User: The target is an amidohydrolase from Gemmataceae, possibly just one domain of it: MTATPEPLSAAEAVERCNLVLAHAWMIRTFLKHADDVQEVPEMLEVPRLLFDTIRAVEPARERGDYAEYLRRLRGKLSKIRKVSEMFSREFRNYSVHTNFEMAALSLQGVVKHLEAIFAHPIEYPPAPTDPPPTDTAPTDAASESQDS
The starting design is a 90-residue minibinder: SSEERREAARELAEAVAEGDLEKIKEIAKSLDKKFLQALLALFMAIGLIALGIEYTEEEARRILERIREEYPEEISEESIDEAIEYIFNR

In silico complex, binder last:
Amino acid sequence: MTATPEPLSAAEAVERCNLVLAHAWMIRTFLKHADDVQEVPEMLEVPRLLFDTIRAVEPARERGDYAEYLRRLRGKLSKIRKVSEMFSREFRNYSVHTNFEMAALSLQGVVKHLEAIFAHPIEYPPAPTDPPPTDTAPTDAASESQDS
Amino acid sequence: SSEERREAARELAEAVAEGDLEKIKEIAKSLDKKFLQALLALFMAIGLIALGIEYTEEEARRILERIREEYPEEISEESIDEAIEYIFNR
């Protein structure tokens, strides 16, 4: 029998990912306000990416769209790993403090745990469809914005 | 006050353990910046140590004491003792 082990439900995978993202939020918040890196744009890419990642998945979690949550988070994982590797190589050029070493190791732990969750098979429910087919293209509310 | 600080630290620890990001953000907003940075440094280390099976109690204590040395007025020795009990005796 070479079938995959029993998969995680999407809800279980989201719950595990969300616990890991609580730690990512703490790392982001610590680094964003740390005096040692406030003038170092490359180091500030770490908290920016973590913050953007958390924001990218939060609405899907709130509406229960766990497949979208996981799809978005998986799409960010390679970049999170790359900034983790960069931070681990370079933070010692800017800080010798133990708390920065802890941030680097904690970020490695975030990557390791997220990769482990996505290495496990995940059972996705059928994609939720919108309500019964009513074309709801807005007629009066054109949202043309300067934000590209 | 040190009693309000201890209560905030316990509430933050509970919110982190539950992954309750909204509660974490709410508690963080109510704290002054220096105390918040001390707590974040401490909780990153506690989380790393609790998740890392390879840390001994002696290694964990050394790490937490080095963090306390960076925030001596914000983190007490009693907080280190409580963190060690949480990690190893829960």
Where do they meet?

Expert: On a mostly helical face of the target. One stretch runs from Asn18 to Asp35 and includes Trp25, Met26 and Phe30. Another runs from His97 to His113 and includes Met102 and Leu105, while Glu58 and Glu62 lie alongside. Every structure and outcome here is a model's prediction, plausible but unconfirmed by measurement. Each round is compared with the baseline, the best design so far.

User: Assume the binder gets glutamine in place of Leu40, leucine in place of Ile63 and lysine in place of Glu85. Is binding predicted to drop?

Expert: Yes, sharply, and the model finds no reliable complex. Leu40, in helix 3, rests on target Met26, Thr29 and Phe30. Ile63 meets target Met102, while Glu85 has no steady partner. A polar amide on that greasy patch is a plausible culprit, but the replacements are not separated.

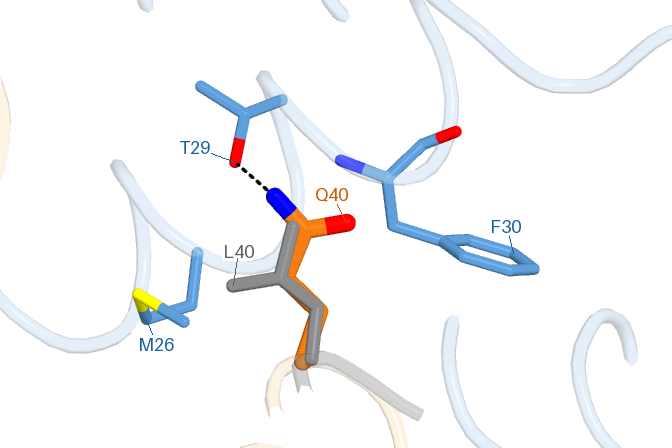
Glutamine in place of Leu40 near target Met26, Thr29 and Phe30, with the old side chain gray, the new one orange and target residues blue. Dashes in these pictures mark polar contacts in a single prediction; a bond that most other predictions lack is treated as absent in the text.

User: Tag the variant with aspartate in place of Lys29 as better, worse or a tie.

Expert: Worse, by prediction, with no dependable pose. Lys29, in helix 2, has no steady contact with the target, so the contacts do not explain this.

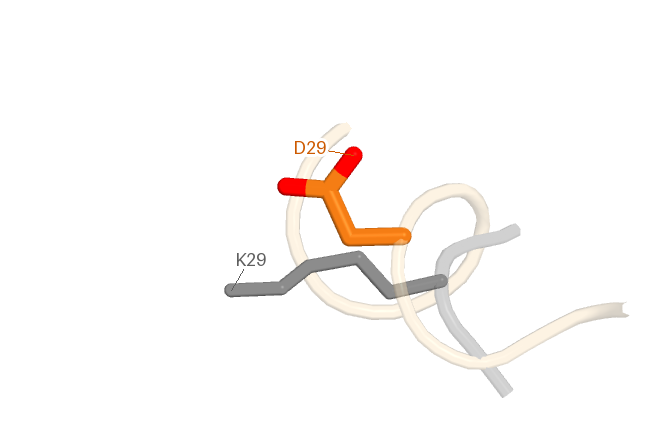
Aspartate in place of Lys29, with no target residue close enough to draw.

User: Identify the impact of glutamate in place of Gln37.

Expert: Predicted binding strength decreases, and the pose becomes uncertain. Gln37, in helix 3, lies against target Phe30 and His33 and hydrogen-bonds to the Phe30 backbone. Glutamate has a similar shape but cannot donate a hydrogen bond, and its charge probably suits this aromatic spot poorly.

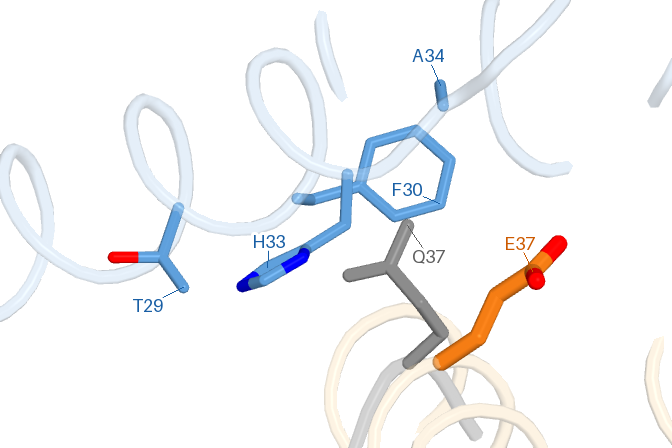
Glutamate in place of Gln37 near target Thr29, Phe30, His33 and Ala34.

User: With methionine in place of Gln37 and alanine in place of Gly47, does the binder attach better?

Expert: Yes, it is predicted to, and this becomes the baseline. Met37 gives up the hydrogen bond but keeps target Phe30 and His33 and reaches Ala34. Binder Lys33 now meets target His33 too. Ala47, like the glycine, only grazes target His23. Nonpolar packing or a steadier helix 3 could each be responsible.

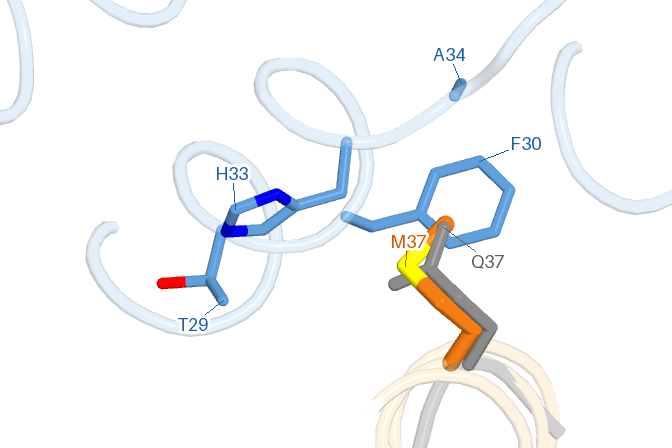
Methionine in place of Gln37 near target Thr29, Phe30, His33 and Ala34.

User: How do lysine in place of Ala41, phenylalanine in place of Ile67 and aspartate in place of Glu70 alter recognition?

Expert: Predicted recognition worsens greatly, leaving no credible pose. Glu70, in helix 4, hydrogen-bonds to target His97, Asn99 and the Thr98 backbone, which shorter aspartate may not reach. Ala41 brushes target Phe30 and Asn99, and Ile67 brushes Thr98 and Met102, so crowding is also possible.

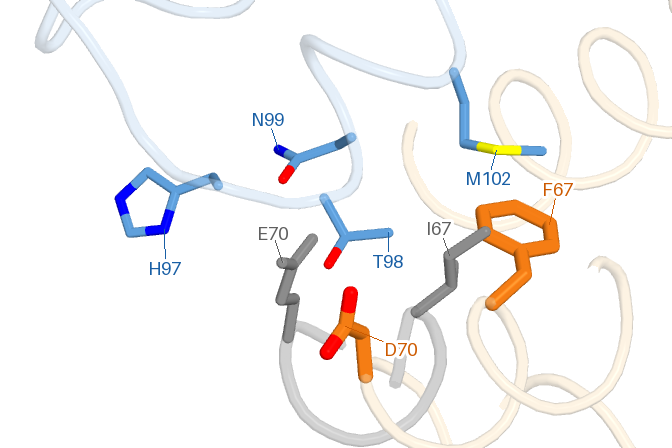
Aspartate in place of Glu70 and phenylalanine in place of Ile67 near target His97, Thr98, Asn99 and Met102.

User: Do glutamine in place of Leu36 and valine in place of Ala45 help or hurt?

Expert: They are predicted to hurt badly, and the binder has no clear placement. Both sit in helix 3, where Leu36 skims target Thr29 and Ala45 presses on target Met102. Branched valine may not fit there, though the glutamine could share the blame.

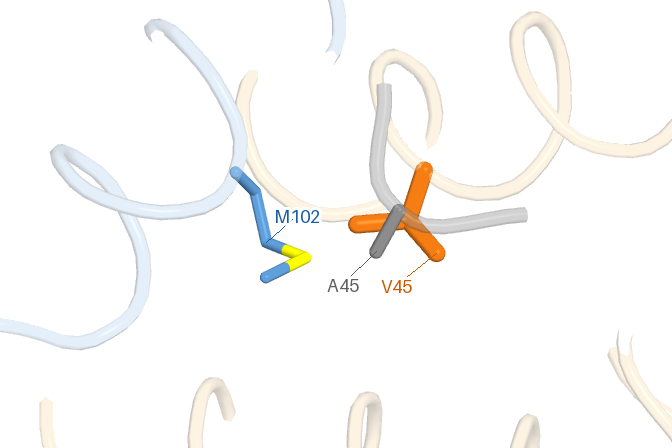
Valine in place of Ala45 near target Met102.

User: Assume threonine in place of Gly19, aspartate in place of Glu22 and arginine in place of Tyr71. Is binding predicted to drop?

Expert: Yes, steeply, with no trustworthy pose. Gly19, in a loop, makes a backbone hydrogen bond to target Asn18, and threonine may resist the shape this needs. Aspartate keeps Glu22's negative charge, which lies near target Glu58 and Glu62. Tyr71 only lightly touches target Phe30 and Asn99. No single cause is isolated.

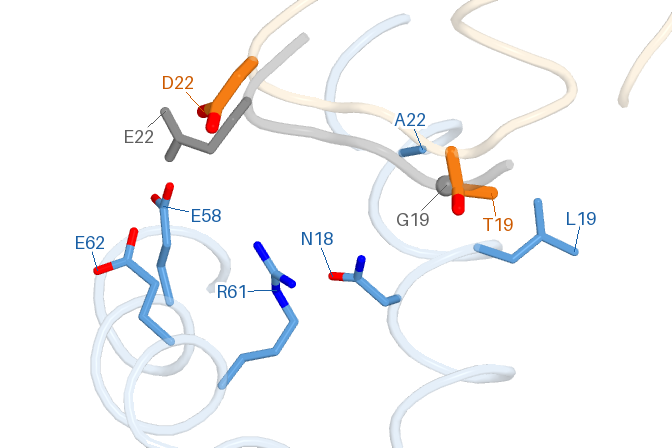
Threonine in place of Gly19 and aspartate in place of Glu22 near target Asn18, Ala22, Glu58 and Glu62.

User: Better, worse or a tie: methionine in place of Leu21, leucine in place of Met37 and glutamine in place of Leu40?

Expert: Far worse in the prediction, with no settled complex. In the baseline, binder Leu21 in helix 2 covers target Ala22 and Trp25, while Met37 and Leu40 both lie on target Phe30. Gln40 again accompanies a large loss, which is suggestive without being proof.

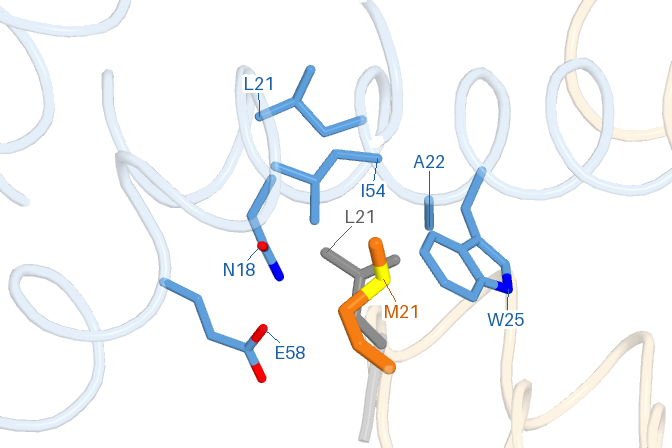
Methionine in place of binder Leu21 near target Asn18, Ala22, Trp25 and Glu58.

User: What is the impact of alanine in place of Leu48?

Expert: Predicted binding strength increases greatly, giving a new baseline. Ala48, in helix 3, still touches target Met102 and Leu105. Binder Val16 now reaches target His23, and binder Ile67 settles against target Thr98 and Asn99. The smaller side chain probably lets the surfaces seat more closely.

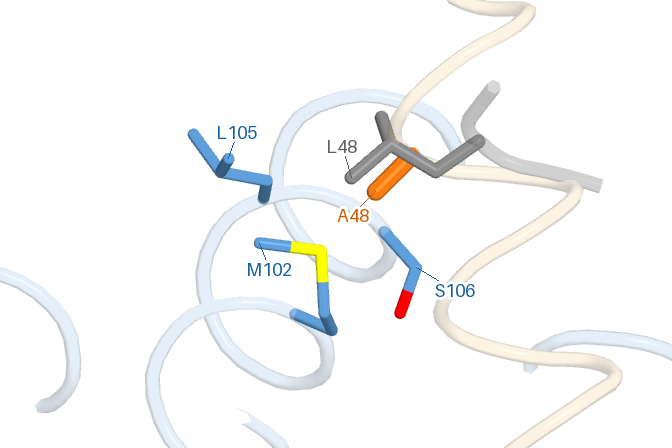
Alanine in place of Leu48 near target Met102, Leu105 and Ser106.

User: With valine in place of Met44 and tryptophan in place of Ile53, does it attach better?

Expert: No, about as before in the model, so the baseline stays. Val44, in helix 3, keeps target Ile27 and Ala103, loses Phe30 and adds Met26 and Met102. Trp53 reaches from a loop to target Leu105 and Gln108, where isoleucine has no steady contact. Gains and losses may cancel.

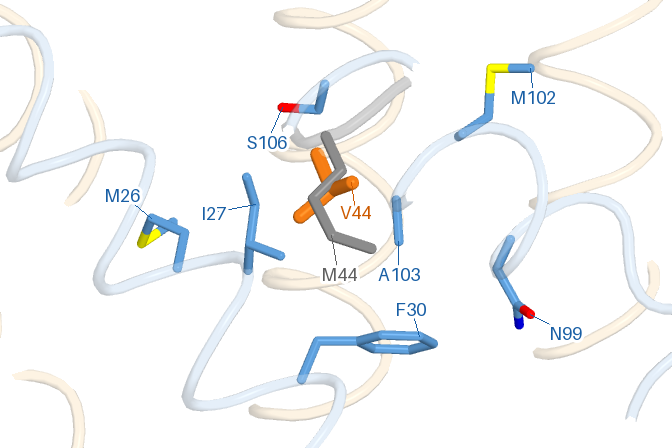
Valine in place of Met44 near target Met26, Ile27, Phe30, Met102 and Ala103.

User: How does leucine in place of Ala28 alter recognition?

Expert: Predicted recognition improves, and the replacement is kept. Ala28, in helix 2, sits on target Trp25, whereas leucine only brushes Trp25, Met26 and Thr29. Binder Leu12 gains target Met26, and binder Lys33 gains a hydrogen bond to the target His33 backbone and a salt bridge to Asp35. Binder Leu21 and Ile24 leave Trp25, and Val16 leaves His23. The benefit seems to come from a shift in seating.

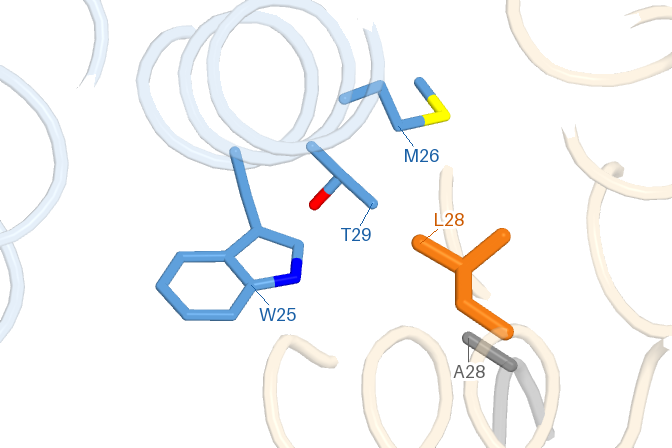
Leucine in place of Ala28 near target Trp25, Met26 and Thr29.

User: Do methionine in place of Ile24, phenylalanine in place of Leu40 and leucine in place of Tyr71 help or hurt?

Expert: They hurt greatly in the prediction, and no firm pose emerges. Ile24 rests on target Ala22, Leu40 fills the patch by target Met26 and Phe30, and Tyr71 hydrogen-bonds to target Asn99. Leucine cannot make that bond, and either of the other replacements might fit poorly.

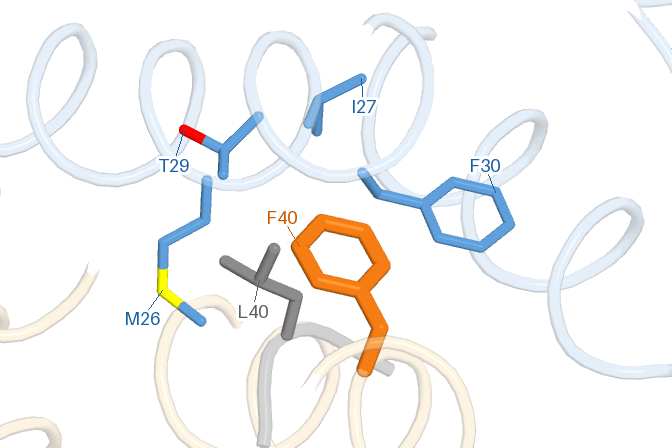
Phenylalanine in place of Leu40 near target Met26, Ile27, Thr29 and Phe30.

User: Assume arginine in place of Ile67. Is binding predicted to drop?

Expert: No, it is predicted to stay level, and the baseline stands. Arginine keeps target Met102 and trades packing on Thr98 and Asn99 for hydrogen bonds to them. Meanwhile binder Arg66 and Glu70 lose some of their hold on Thr98, which may offset the gain.

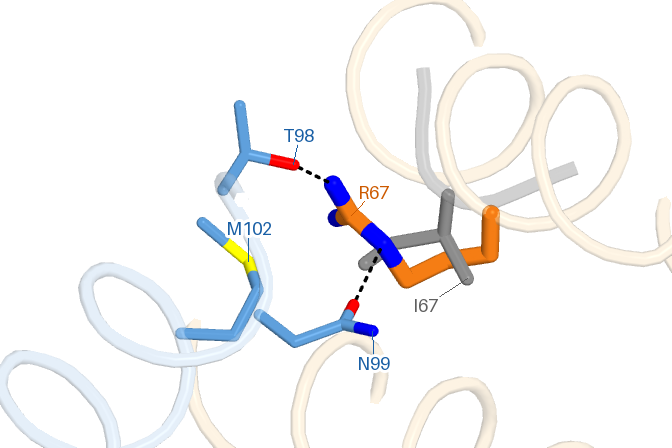
Arginine in place of Ile67 near target Thr98, Asn99 and Met102.

User: How would you tag phenylalanine in place of Leu51?

Expert: A predicted tie, so leucine stays. From helix 3, both side chains cover target His23, Gly109, Val110 and His113, though a backbone hydrogen bond to His113 disappears. This spot apparently accepts a ring without rewarding it.

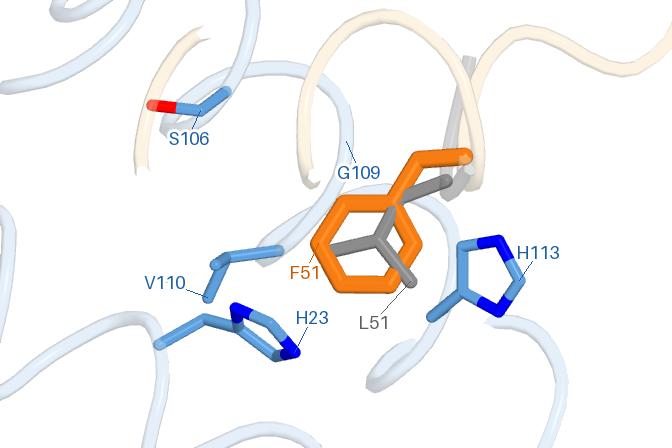
Phenylalanine in place of Leu51 near target His23, Gly109, Val110 and His113.

User: Identify the impact of phenylalanine in place of Ala9, leucine in place of Ala50 and leucine in place of Glu82.

Expert: Predicted binding strength increases, and all three join the baseline. None of the old residues steadily touches the target, nor do Phe9 in helix 1 and Leu82 in helix 5. Leu50 just grazes target His23 and His113, and binder Val16 loses target Met26. The contacts do not account for the gain.

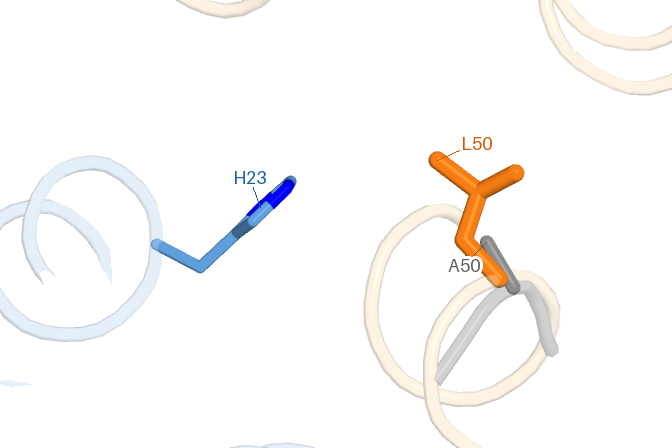
Leucine in place of Ala50 near target His23.

User: Does the binder attach better with phenylalanine in place of Ile24?

Expert: No, it is predicted to attach far less well. Isoleucine, in helix 2, touches target Ala22. The ring lies on target Trp25 and Met26 instead, and binder Leu12 loses Met26. Its bulk probably disturbs the surrounding fit.

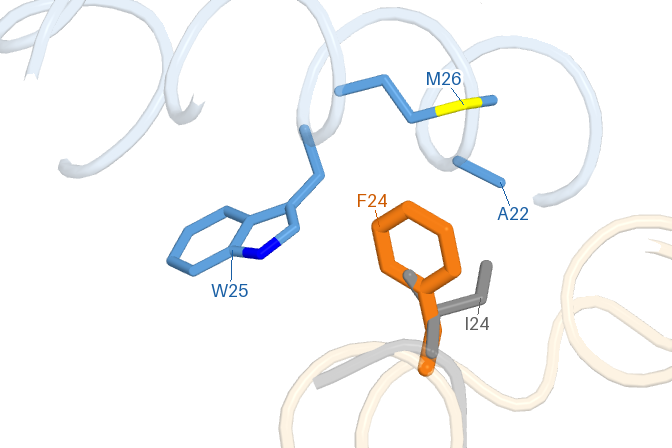
Phenylalanine in place of Ile24 near target Ala22, Trp25 and Met26.

User: How do phenylalanine in place of Leu12, glutamine in place of Met44 and phenylalanine in place of Glu70 alter recognition?

Expert: Predicted recognition worsens markedly. Phe12 keeps target Met26. Gln44 hydrogen-bonds to the target Asn99 backbone, but loses Met102 and puts a polar group among Ile27, Phe30 and Ala103. Phe70 keeps target His97 but forfeits glutamate's hydrogen bonds to Thr98 and Asn99. Either of these last two could be costly.

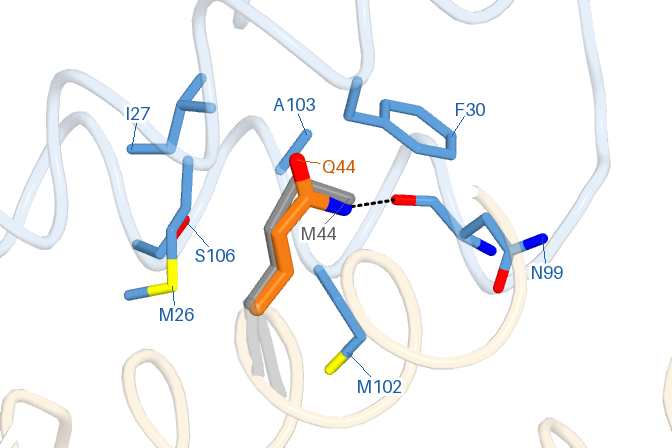
Glutamine in place of Met44 near target Ile27, Phe30, Asn99, Met102 and Ala103.

User: Do tryptophan in place of Ile24 and serine in place of Leu50 help or hurt?

Expert: They are predicted to hurt severely. Trp24 keeps target Ala22 and spreads onto Trp25 and Met26, while Ser50 loses leucine's light touch on target His23 and His113. This echoes the Phe24 result, although serine may contribute.

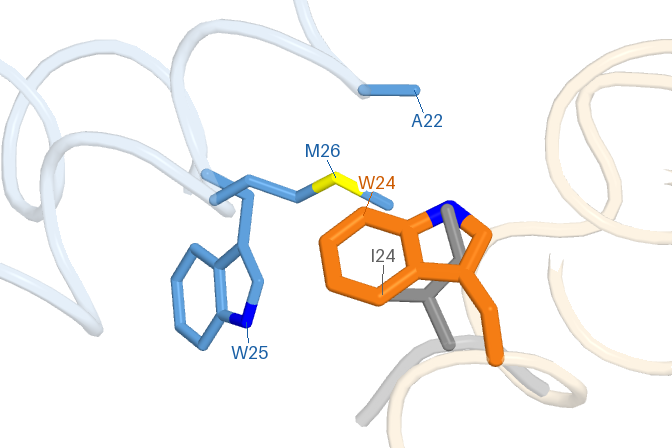
Tryptophan in place of Ile24 near target Ala22, Trp25 and Met26.

User: Which design is best overall?

Expert: The one carrying Phe9, Leu28, Met37, Ala47, Ala48, Leu50 and Leu82. It is predicted to bind far better than the start, with a confidently modelled interface.
Its sequence is: SSEERREAFRELAEAVAEGDLEKIKEILKSLDKKFLMALLALFMAIAAILLGIEYTEEEARRILERIREEYPEEISEESIDLAIEYIFNR

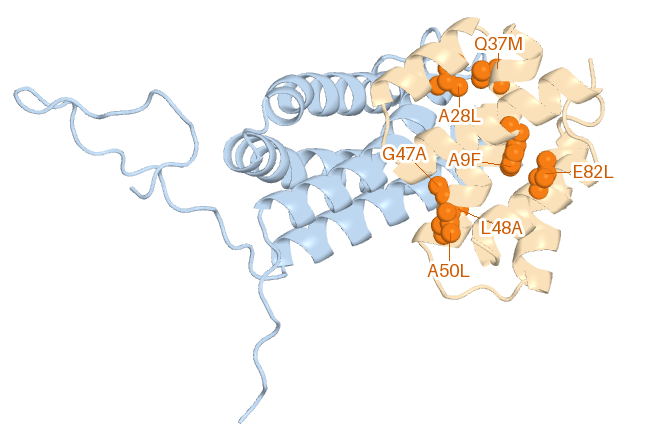
The final complex, with the target pale blue, the binder pale orange and side chains that differ from the start as orange spheres.

User: What does this target want from a binder?

Expert: The predictions favor a nonpolar face on binder helix 3. Met37, Leu40, Phe43 and Met44 cover the target patch around Met26 and Phe30, small Ala45 and Ala48 fit against target Met102 and Leu105, and leucine or phenylalanine at 51 meets target His113. In helix 2, they favor isoleucine at 24 and leucine at 28.

Polar contacts line the edges. Binder Gly19 pairs with target Asn18, Lys25 with Glu58, Lys33 with Asp35, Arg66 with Glu101, and Glu70 and Tyr71 with the Thr98 and Asn99 region.

Single replacements argue against leucine at 48, phenylalanine at 24, glutamate at 37 and aspartate at 29. Combined ones suggest, less firmly, avoiding tryptophan at 24, glutamine at 40 or 44 and the loss of Glu70.